Designing a minibinder against the bacterial sugar phosphatase SUP1

An arginine projecting from a helix was the most distinctive residue of this site, with a run of small and nonpolar side chains beside it. The target was SUP1, a bacterial fructose-1,6-bisphosphatase of the mycobacterial type, and the binder was an 82-residue miniprotein. All structures and effects on binding here came from computer prediction, and none was measured.

Target sequence: MRGAGLRACQAARMAEMVLVRHGQTEWSRDGRHTGHTDIPLTSVGEADATALGARLSRSFGLVLTSPLSRAARTAALAGLRAEVEPGLLEWDYGPEEGRTTEQARETRPGWSVWDDTGLGETLEQLATRQRRVLDRVCPVLDRGEDVCLVGHGHALRVLAACWLGLPPGAGQQLVLGAGSISVLGHEHGCPAVLTWNA

Starting binder: SEVFEGPSYIVHRVEVNGNLWVVVMKLDERDRVYDVYTLYVPDADEELREEIEELLREGIEDVEEVIRRLEEIVERFRRRRQ

This is the structural model for those sequences.
Amino acid sequence: MRGAGLRACQAARMAEMVLVRHGQTEWSRDGRHTGHTDIPLTSVGEADATALGARLSRSFGLVLTSPLSRAARTAALAGLRAEVEPGLLEWDYGPEEGRTTEQARETRPGWSVWDDTGLGETLEQLATRQRRVLDRVCPVLDRGEDVCLVGHGHALRVLAACWLGLPPGAGQQLVLGAGSISVLGHEHGCPAVLTWNA
Amino acid sequence: SEVFEGPSYIVHRVEVNGNLWVVVMKLDERDRVYDVYTLYVPDADEELREEIEELLREGIEDVEEVIRRLEEIVERFRRRRQ
């Protein structure tokens, strides 16, 4: 009776969710908050996105991208065919759009996007749309198929916090670099980060 | 999002809080995306949405013509709003 049990265990392969933060833009290089402003990739960002293809050589049952060109183009350069998912849009920074943290703190000492003191999108609004993205991808993961999400730094950090069952503000501790790959999945049936900011 | 399929491209139309993104994905003969064009229109109205939908349903074969027509539609919308 060995074959049936082993086949069932192998068929239960734990699916993974691969997170890609878009490649470098001029604003990401300069530390400027880039929300809905559609800033394109730099030539370095395009080269890094193209190089991601070799690191993403697996089959995906679903690939999603933010509608912003920096994300959608990263996906295309990496050899992915993505559907557009508006839940993957970056945080709407409101009046801090285009500013660095240092510039924001010149007028609001101690300002942090993680503190709900701005006029833009709240952390809970961001978290709510990340939970909707997770609701969309979980059926694919439940079938044993991997998923790839191409998005933005703050939004993906909040998505990861939500995956782990943590408060959305825990995304503050999950630093994510441009052009990076991270992997979410399970360890012993528990939601986990398998790789972060590689 | 709404999806419109052309012979060598796919267009995604996405709207969040009245802000519209039109993402044109250009496909090669192996159905791989080789280029992306995104059009962003804040505060879109119903007339704009209908003009874009009508264009995308025409089934135009040349993706560069689709993009040109999209830009013309949005330019007229922006001039109306001034």

That arginine was the target's Arg73, which began in a salt bridge with binder Asp35. The site also took in Pro67 and a largely loop stretch from Arg81 to Leu89, which the binder covered with its second, third and fourth strands. Each variant was built on the incumbent, the best design up to that point, and compared with it.

The first variant had lysine in place of His12, leucine in place of Val66 and arginine in place of Gln82. Only His12, on the second strand, had steadily touched the target, at Glu83 and Val84. With these mutations applied, predicted binding was greatly reduced. No reliable complex emerged, so the contacts could not show which change was responsible.

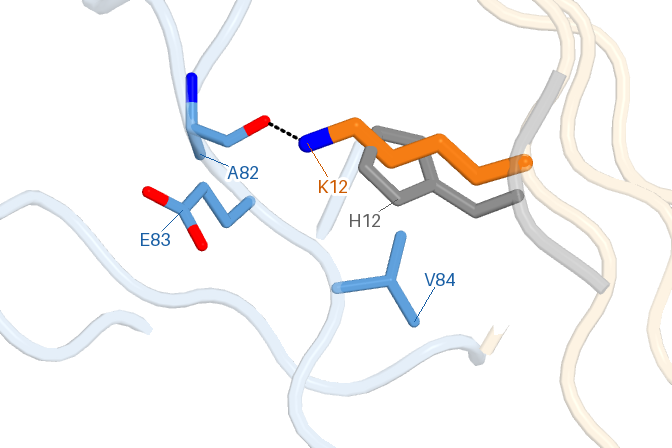
Lysine in place of His12 near target Ala82, Glu83 and Val84, with the old side chain gray, the new one orange and target residues blue. Each close-up shows one of several predicted models, with close polar atoms joined by dashes; a bond that most other predictions lack is treated as absent in the text.

Next came proline in place of Val23, a third-strand residue lying against target Pro67 and Val84. This form performed far worse than the incumbent in the prediction. The proline still met Pro67 but not Val84, and binder Val14 lost Val84 too. Proline lacks the amide hydrogen used in strand pairing, so it probably distorted the sheet.

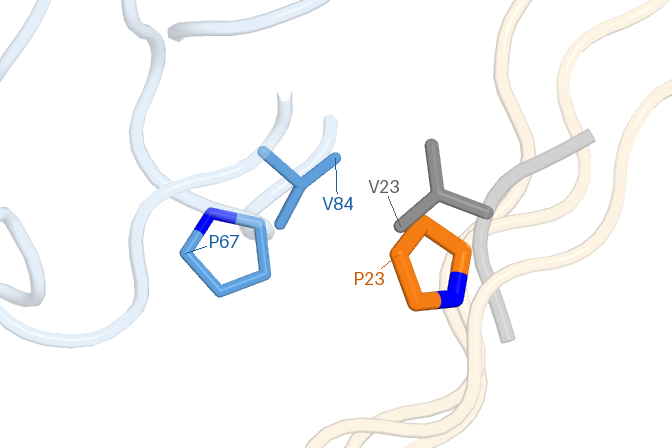
Proline in place of Val23, with target Pro67 and Val84.

Alanine was then tried in place of Tyr34, a fourth-strand residue with no steady target contact. Carrying it, the binder was expected to attach about as firmly as before. The backbone at 34 gained a hydrogen bond to target Arg73, and binder Asp31 a salt bridge to Arg81, without evident benefit. The ring seemed dispensable, but the starting design remained the incumbent.

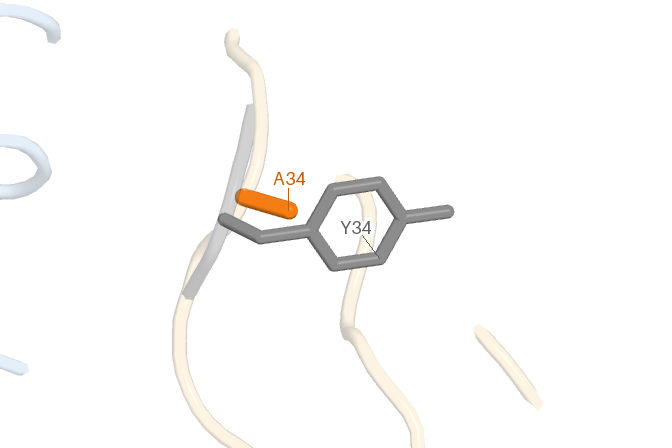
Alanine in place of Tyr34, with no target residue near enough to draw.

Another variant combined glutamine in place of His12, serine in place of Glu15 and glycine in place of Asp31. His12 had rested on target Glu83 and Val84, Glu15 had no steady partner, and loop residue Asp31 had hydrogen-bonded to Arg81 through its backbone. Predicted binding was enhanced, and all three mutations were carried forward. Gln12 kept the histidine's contacts and added hydrogen bonds to the target backbone at Ala82 and Val84, while the contacts at 15 and 31 were unchanged. An amide suits exposed backbone, making glutamine the likeliest contributor, though it was not tested alone.

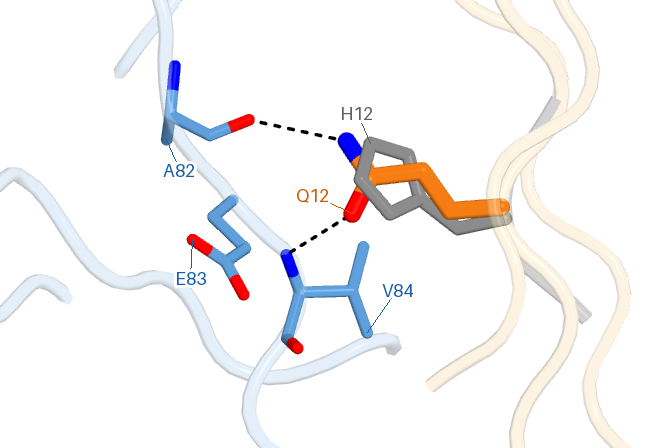
Glutamine in place of His12, with target Ala82, Glu83 and Val84.

Leucine in place of Gln12 came with isoleucine in place of Val16 and valine in place of Trp21. Besides the glutamine's backbone bonds, this involved Val16's contact with target Pro86 and the tryptophan's spread across His36, Pro67, Leu68 and Leu89. The modelled result fell far below the incumbent. The binder shifted, leaving Leu12 and Ile16 on Pro86 and Val21 touching only Leu89. Losing both a polar anchor and a broad ring may have let it slide.

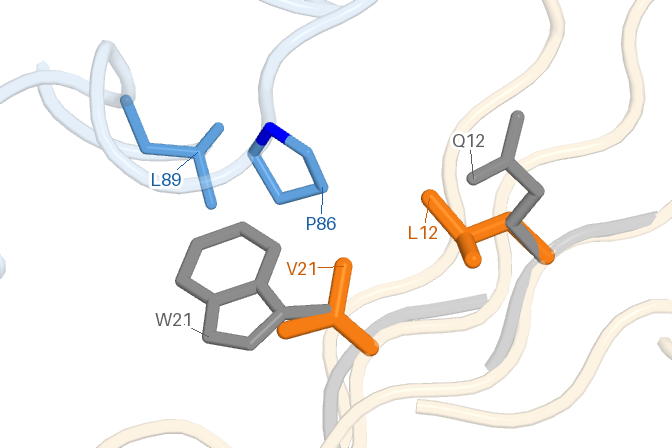
Valine in place of Trp21 and leucine in place of Gln12, with target Pro86 and Leu89 and the old binder laid onto the new pose.

The following variant had arginine in place of Asp35, the fourth-strand partner of target Arg73. It was predicted to attach much less firmly. The salt bridge disappeared, and the new side chain only grazed Arg73. An attractive pair had become two positive charges, which plausibly explained the loss.

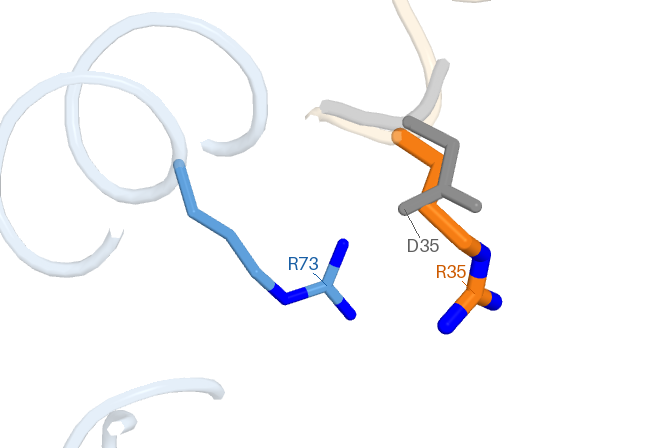
Arginine in place of Asp35, with target Arg73.

Histidine in place of Gln12 was paired with glutamate in place of Asp35, changing the residues bonded to the target's Ala82 and Val84 backbone and to Arg73. Computed binding was reduced. His12 touched Glu83 and Val84 without the hydrogen bonds, and Glu35 hardly reached Arg73. Keeping the charge had not kept the salt bridge, perhaps because of the extra methylene, but either mutation could have caused the decline.

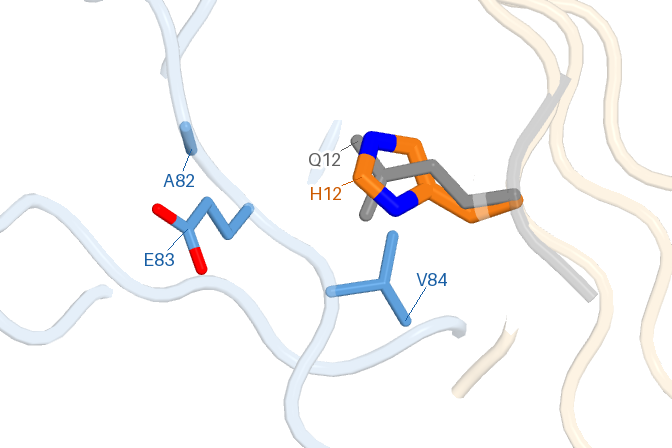
Histidine in place of Gln12, with target Ala82, Glu83 and Val84.

Then came aspartate in place of Val16, which lay on the second strand against target Pro86. This form outperformed the incumbent in the prediction and replaced it. Asp16 still touched Pro86, and the backbone of binder Tyr34 gained a hydrogen bond to Arg73. That bond had also appeared in unsuccessful variants, so the contacts did not really explain the gain.

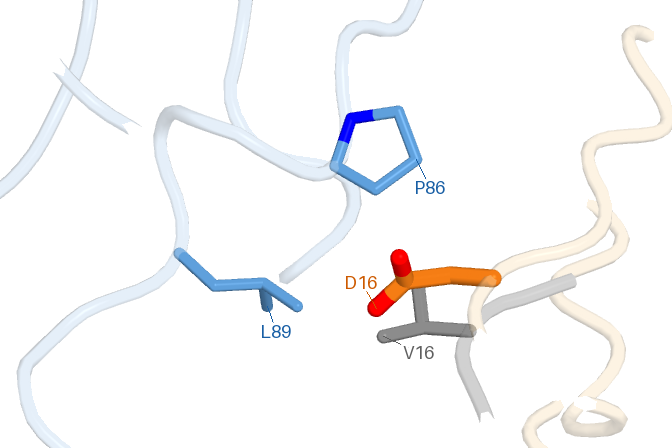
Aspartate in place of Val16, with target Pro86 and Leu89.

Asparagine in place of Asp16 removed the charge from this neighbor of target Pro86 while keeping its shape. The binder was expected to attach less firmly. The Pro86 contact survived, although binder Tyr34 lost its bond to Arg73. With both valine and asparagine trailing aspartate, the negative charge itself seemed useful, even without a visible salt bridge.

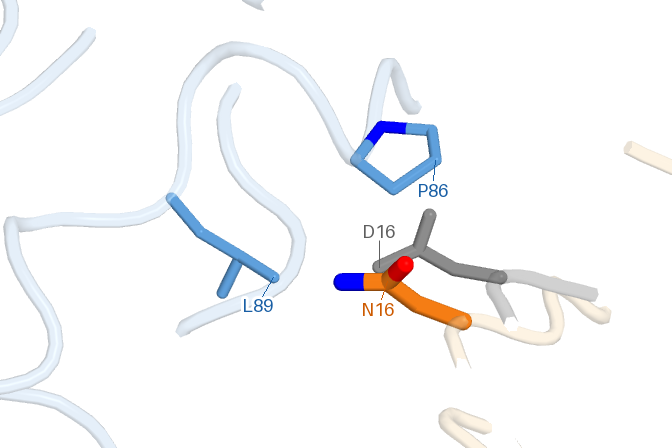
Asparagine in place of Asp16, with target Pro86 and Leu89.

The next variant had asparagine in place of Gln12, isoleucine in place of Val14 and valine in place of Leu27. Gln12 had bonded to the target backbone, Val14 had covered Val84 and Pro86, and Leu27 had just brushed Arg81. Predicted binding dropped sharply. Ile14 kept the valine's partners and Val27 had no steady one, while Asn12 touched only Val84. The missing backbone hydrogen bonds were the most obvious suspect.

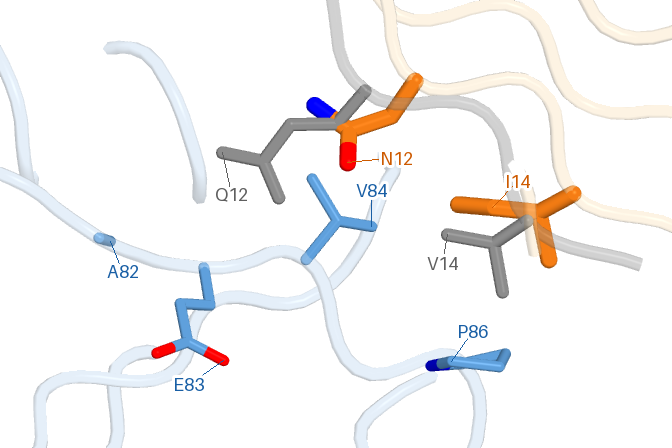
Asparagine in place of Gln12 and isoleucine in place of Val14, with target Ala82, Glu83, Val84 and Pro86.

Asparagine in place of Gln12 was also tried alone, shortening the side chain that bonded to target Ala82 and Val84 and lay along Glu83. This form was computed to be far worse than the incumbent. Again only the Val84 contact remained. The same amide, one carbon shorter, apparently could not reach the backbone, and this mutation sufficed for a large loss.

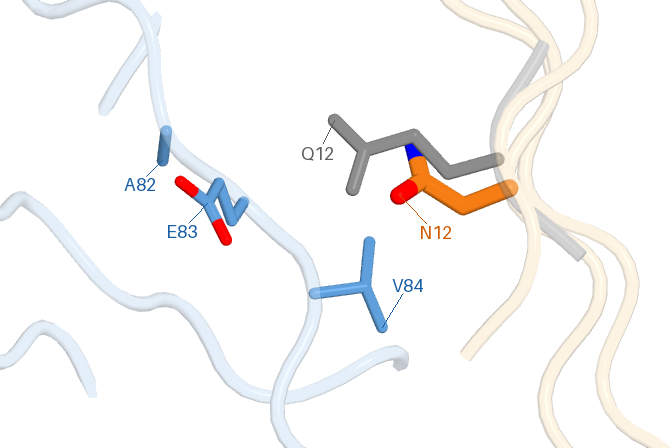
Asparagine in place of Gln12, with target Ala82, Glu83 and Val84.

Proline in place of Val33 came with serine in place of Tyr40. Val33, in the loop before the fourth strand, had touched target Ala76, while Tyr40 had only skimmed target His36. The binder was predicted to attach more firmly, and both mutations were kept. Pro33 met Ala76, Gly79 and Arg81, binder Met25 gained contact with Arg81, and Ser40 had no steady partner. Binder Tyr34 lost its bond to Arg73. A compact ring may have steadied the loop against the end of the target helix, though the serine's share was not separated.

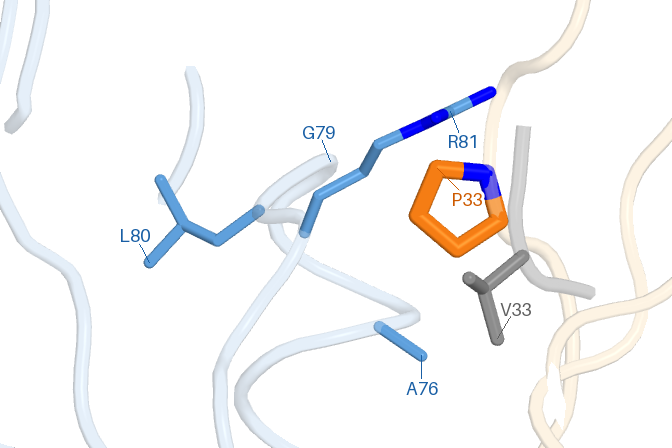
Proline in place of Val33, with target Ala76, Gly79, Leu80 and Arg81.

Glutamate in place of Gln12, tryptophan in place of Pro33 and phenylalanine in place of Asp35 followed. The old residues had held the target's Ala82 to Val84 stretch, the patch around Ala76, and Arg73, respectively. Modelled binding was greatly reduced, and no dependable placement was found. Glutamate cannot normally donate hydrogen bonds, tryptophan is bulky, and phenylalanine cannot form a salt bridge, so any of them could have contributed.

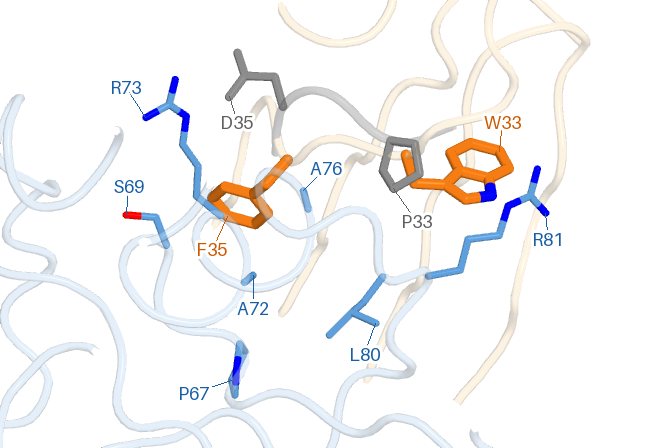
Phenylalanine in place of Asp35 and tryptophan in place of Pro33, laid onto the earlier pose, with target residues including Arg73, Ala76 and Arg81.

Methionine in place of Gly31 was combined with arginine in place of Pro33. The glycine had lightly touched target Arg81, and the proline had nestled against Ala76, Gly79 and Arg81. This form did far worse than the incumbent in the prediction. Met31 found no steady partner, Arg33 only brushed Leu77, and binder Met25 lost Arg81. The loop may have needed its compact residues, and a positive charge near Arg81 was probably unhelpful.

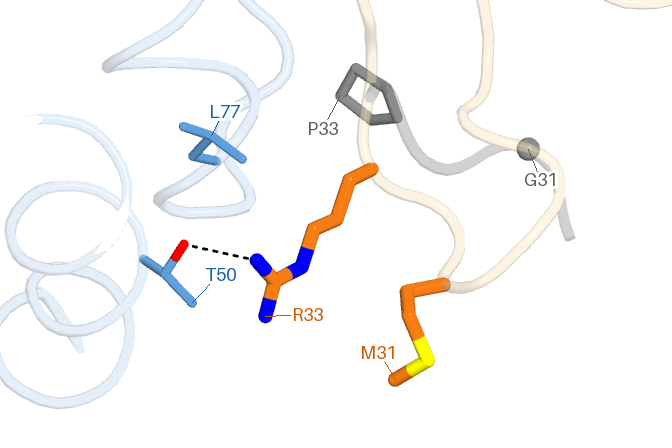
Arginine in place of Pro33 and methionine in place of Gly31, with target Thr50 and Leu77 and the old binder laid onto the new pose.

Another variant carried isoleucine in place of Val14, tyrosine in place of Met25 and leucine in place of Asp35. Val14 had touched target Val84 and Pro86, Met25 had touched Arg81 and Ala82, and Asp35 had paired with Arg73. Much weaker attachment was predicted, with no trustworthy complex to inspect. Leucine could not have supplied the salt bridge, but crowding by the other two was also possible.

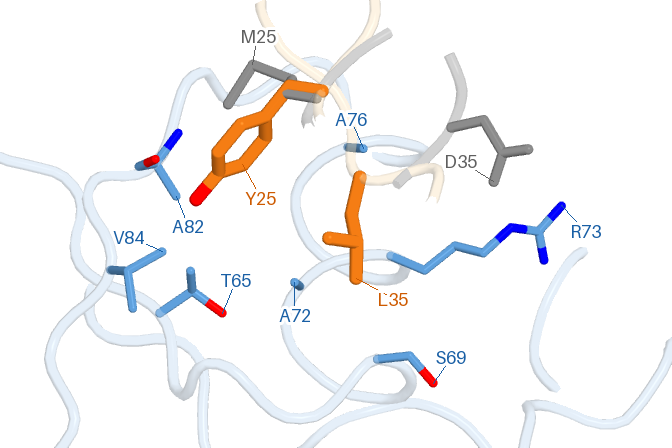
Leucine in place of Asp35 and tyrosine in place of Met25, laid onto the earlier pose, with target residues including Arg73, Ala82 and Val84.

Valine in place of Asp16 restored the original residue beside target Pro86. With this applied, predicted binding was reduced. Val16 touched Leu89 as well as Pro86, while binder Thr38 traded its hydrogen bond to the Pro67 backbone for one to target Asp38. The extra nonpolar contact evidently did not compensate, consistent with a preference for negative charge at 16.

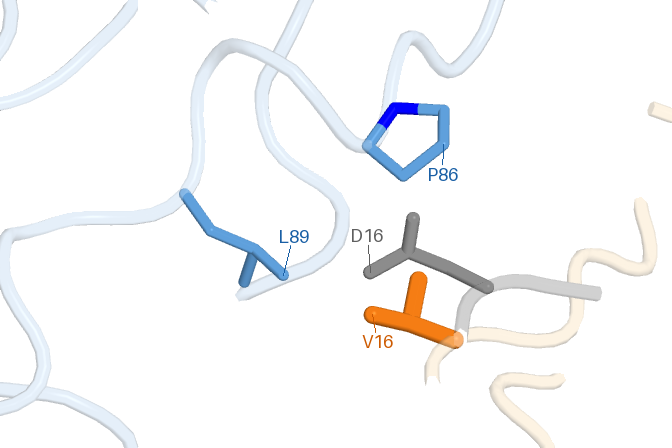
Valine in place of Asp16, with target Pro86 and Leu89.

Methionine in place of both Val14 and Asp16 came with leucine in place of Trp21. Val14 had touched target Val84 and Pro86, Asp16 had touched Pro86, and Trp21 had spanned Pro67, Leu68 and Leu89. The computed performance was far below the incumbent's. Met14 kept the same partners, Met16 moved to Leu89, and Leu21 retained only Pro67, which binder Val23 and Thr38 both lost. The smaller residue at 21 may have loosened this region, though the charge at 16 was gone too.

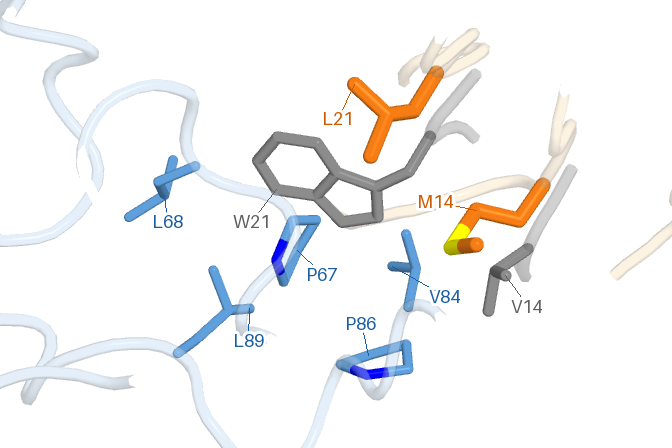
Leucine in place of Trp21 and methionine in place of Val14, with target Pro67, Leu68, Val84, Pro86 and Leu89.

Methionine in place of Gln12 was tried with glutamate in place of Asp35 and valine in place of Thr38. The old residues had bonded to the target's Ala82 and Val84 backbone, to Arg73 and to the Pro67 backbone, respectively. The binder was expected to attach far less firmly, and it received no convincing placement. Methionine and valine lack the groups that made those hydrogen bonds, a likely cost, although no single mutation could be blamed.

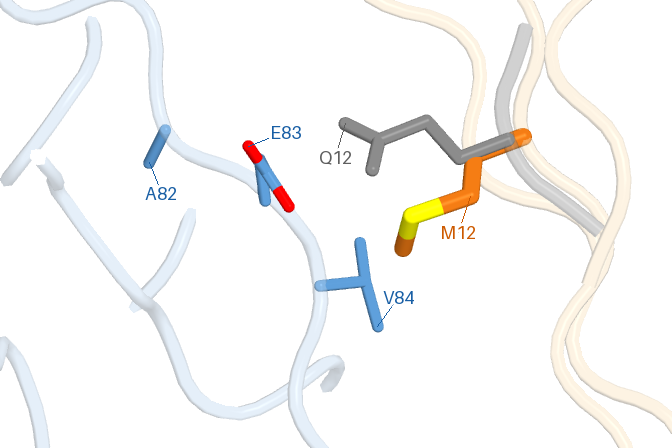
Methionine in place of Gln12, laid onto the earlier pose, with target Ala82, Glu83 and Val84.

The best design overall was the one that introduced Pro33 and Ser40, on top of Gln12, Ser15, Gly31 and Asp16. It had a confidently modelled interface and was predicted to bind far better than the start.

Final binder: SEVFEGPSYIVQRVSDNGNLWVVVMKLDERGRPYDVYTLSVPDADEELREEIEELLREGIEDVEEVIRRLEEIVERFRRRRQ

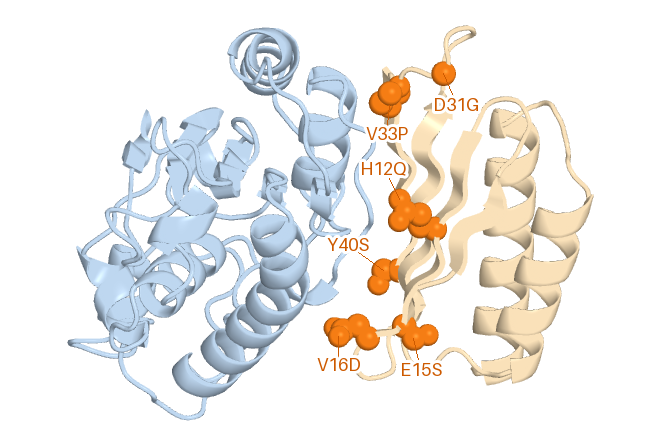
The whole final complex, with the target pale blue, the binder pale orange and side chains that differ from the start as orange spheres.

The predictions favored precisely sized polar residues around a nonpolar center. Glutamine at binder position 12 reached the target backbone at Ala82 and Val84, and aspartate at 35 paired with Arg73. Aspartate was also preferred at 16, beside Pro86, for reasons the contacts left unclear. The center consisted of binder Val14 and Val23 around target Val84, with the broad ring of Trp21 over Pro67, Leu68 and Leu89. Proline at 33 appeared to suit the Ala76 to Arg81 patch, supported by binder Met25, while binder Val36 covered Ala72 and Thr38 bonded to the Pro67 backbone.

The predictions most clearly disfavored shortening Gln12, putting a positive charge at 35, placing proline in the strand at 23, and exchanging Asp16 for valine or asparagine. Shrinking Trp21, lengthening Asp35, enlarging Pro33 and removing the Thr38 hydroxyl also looked unfavorable, but those were seen only alongside other mutations.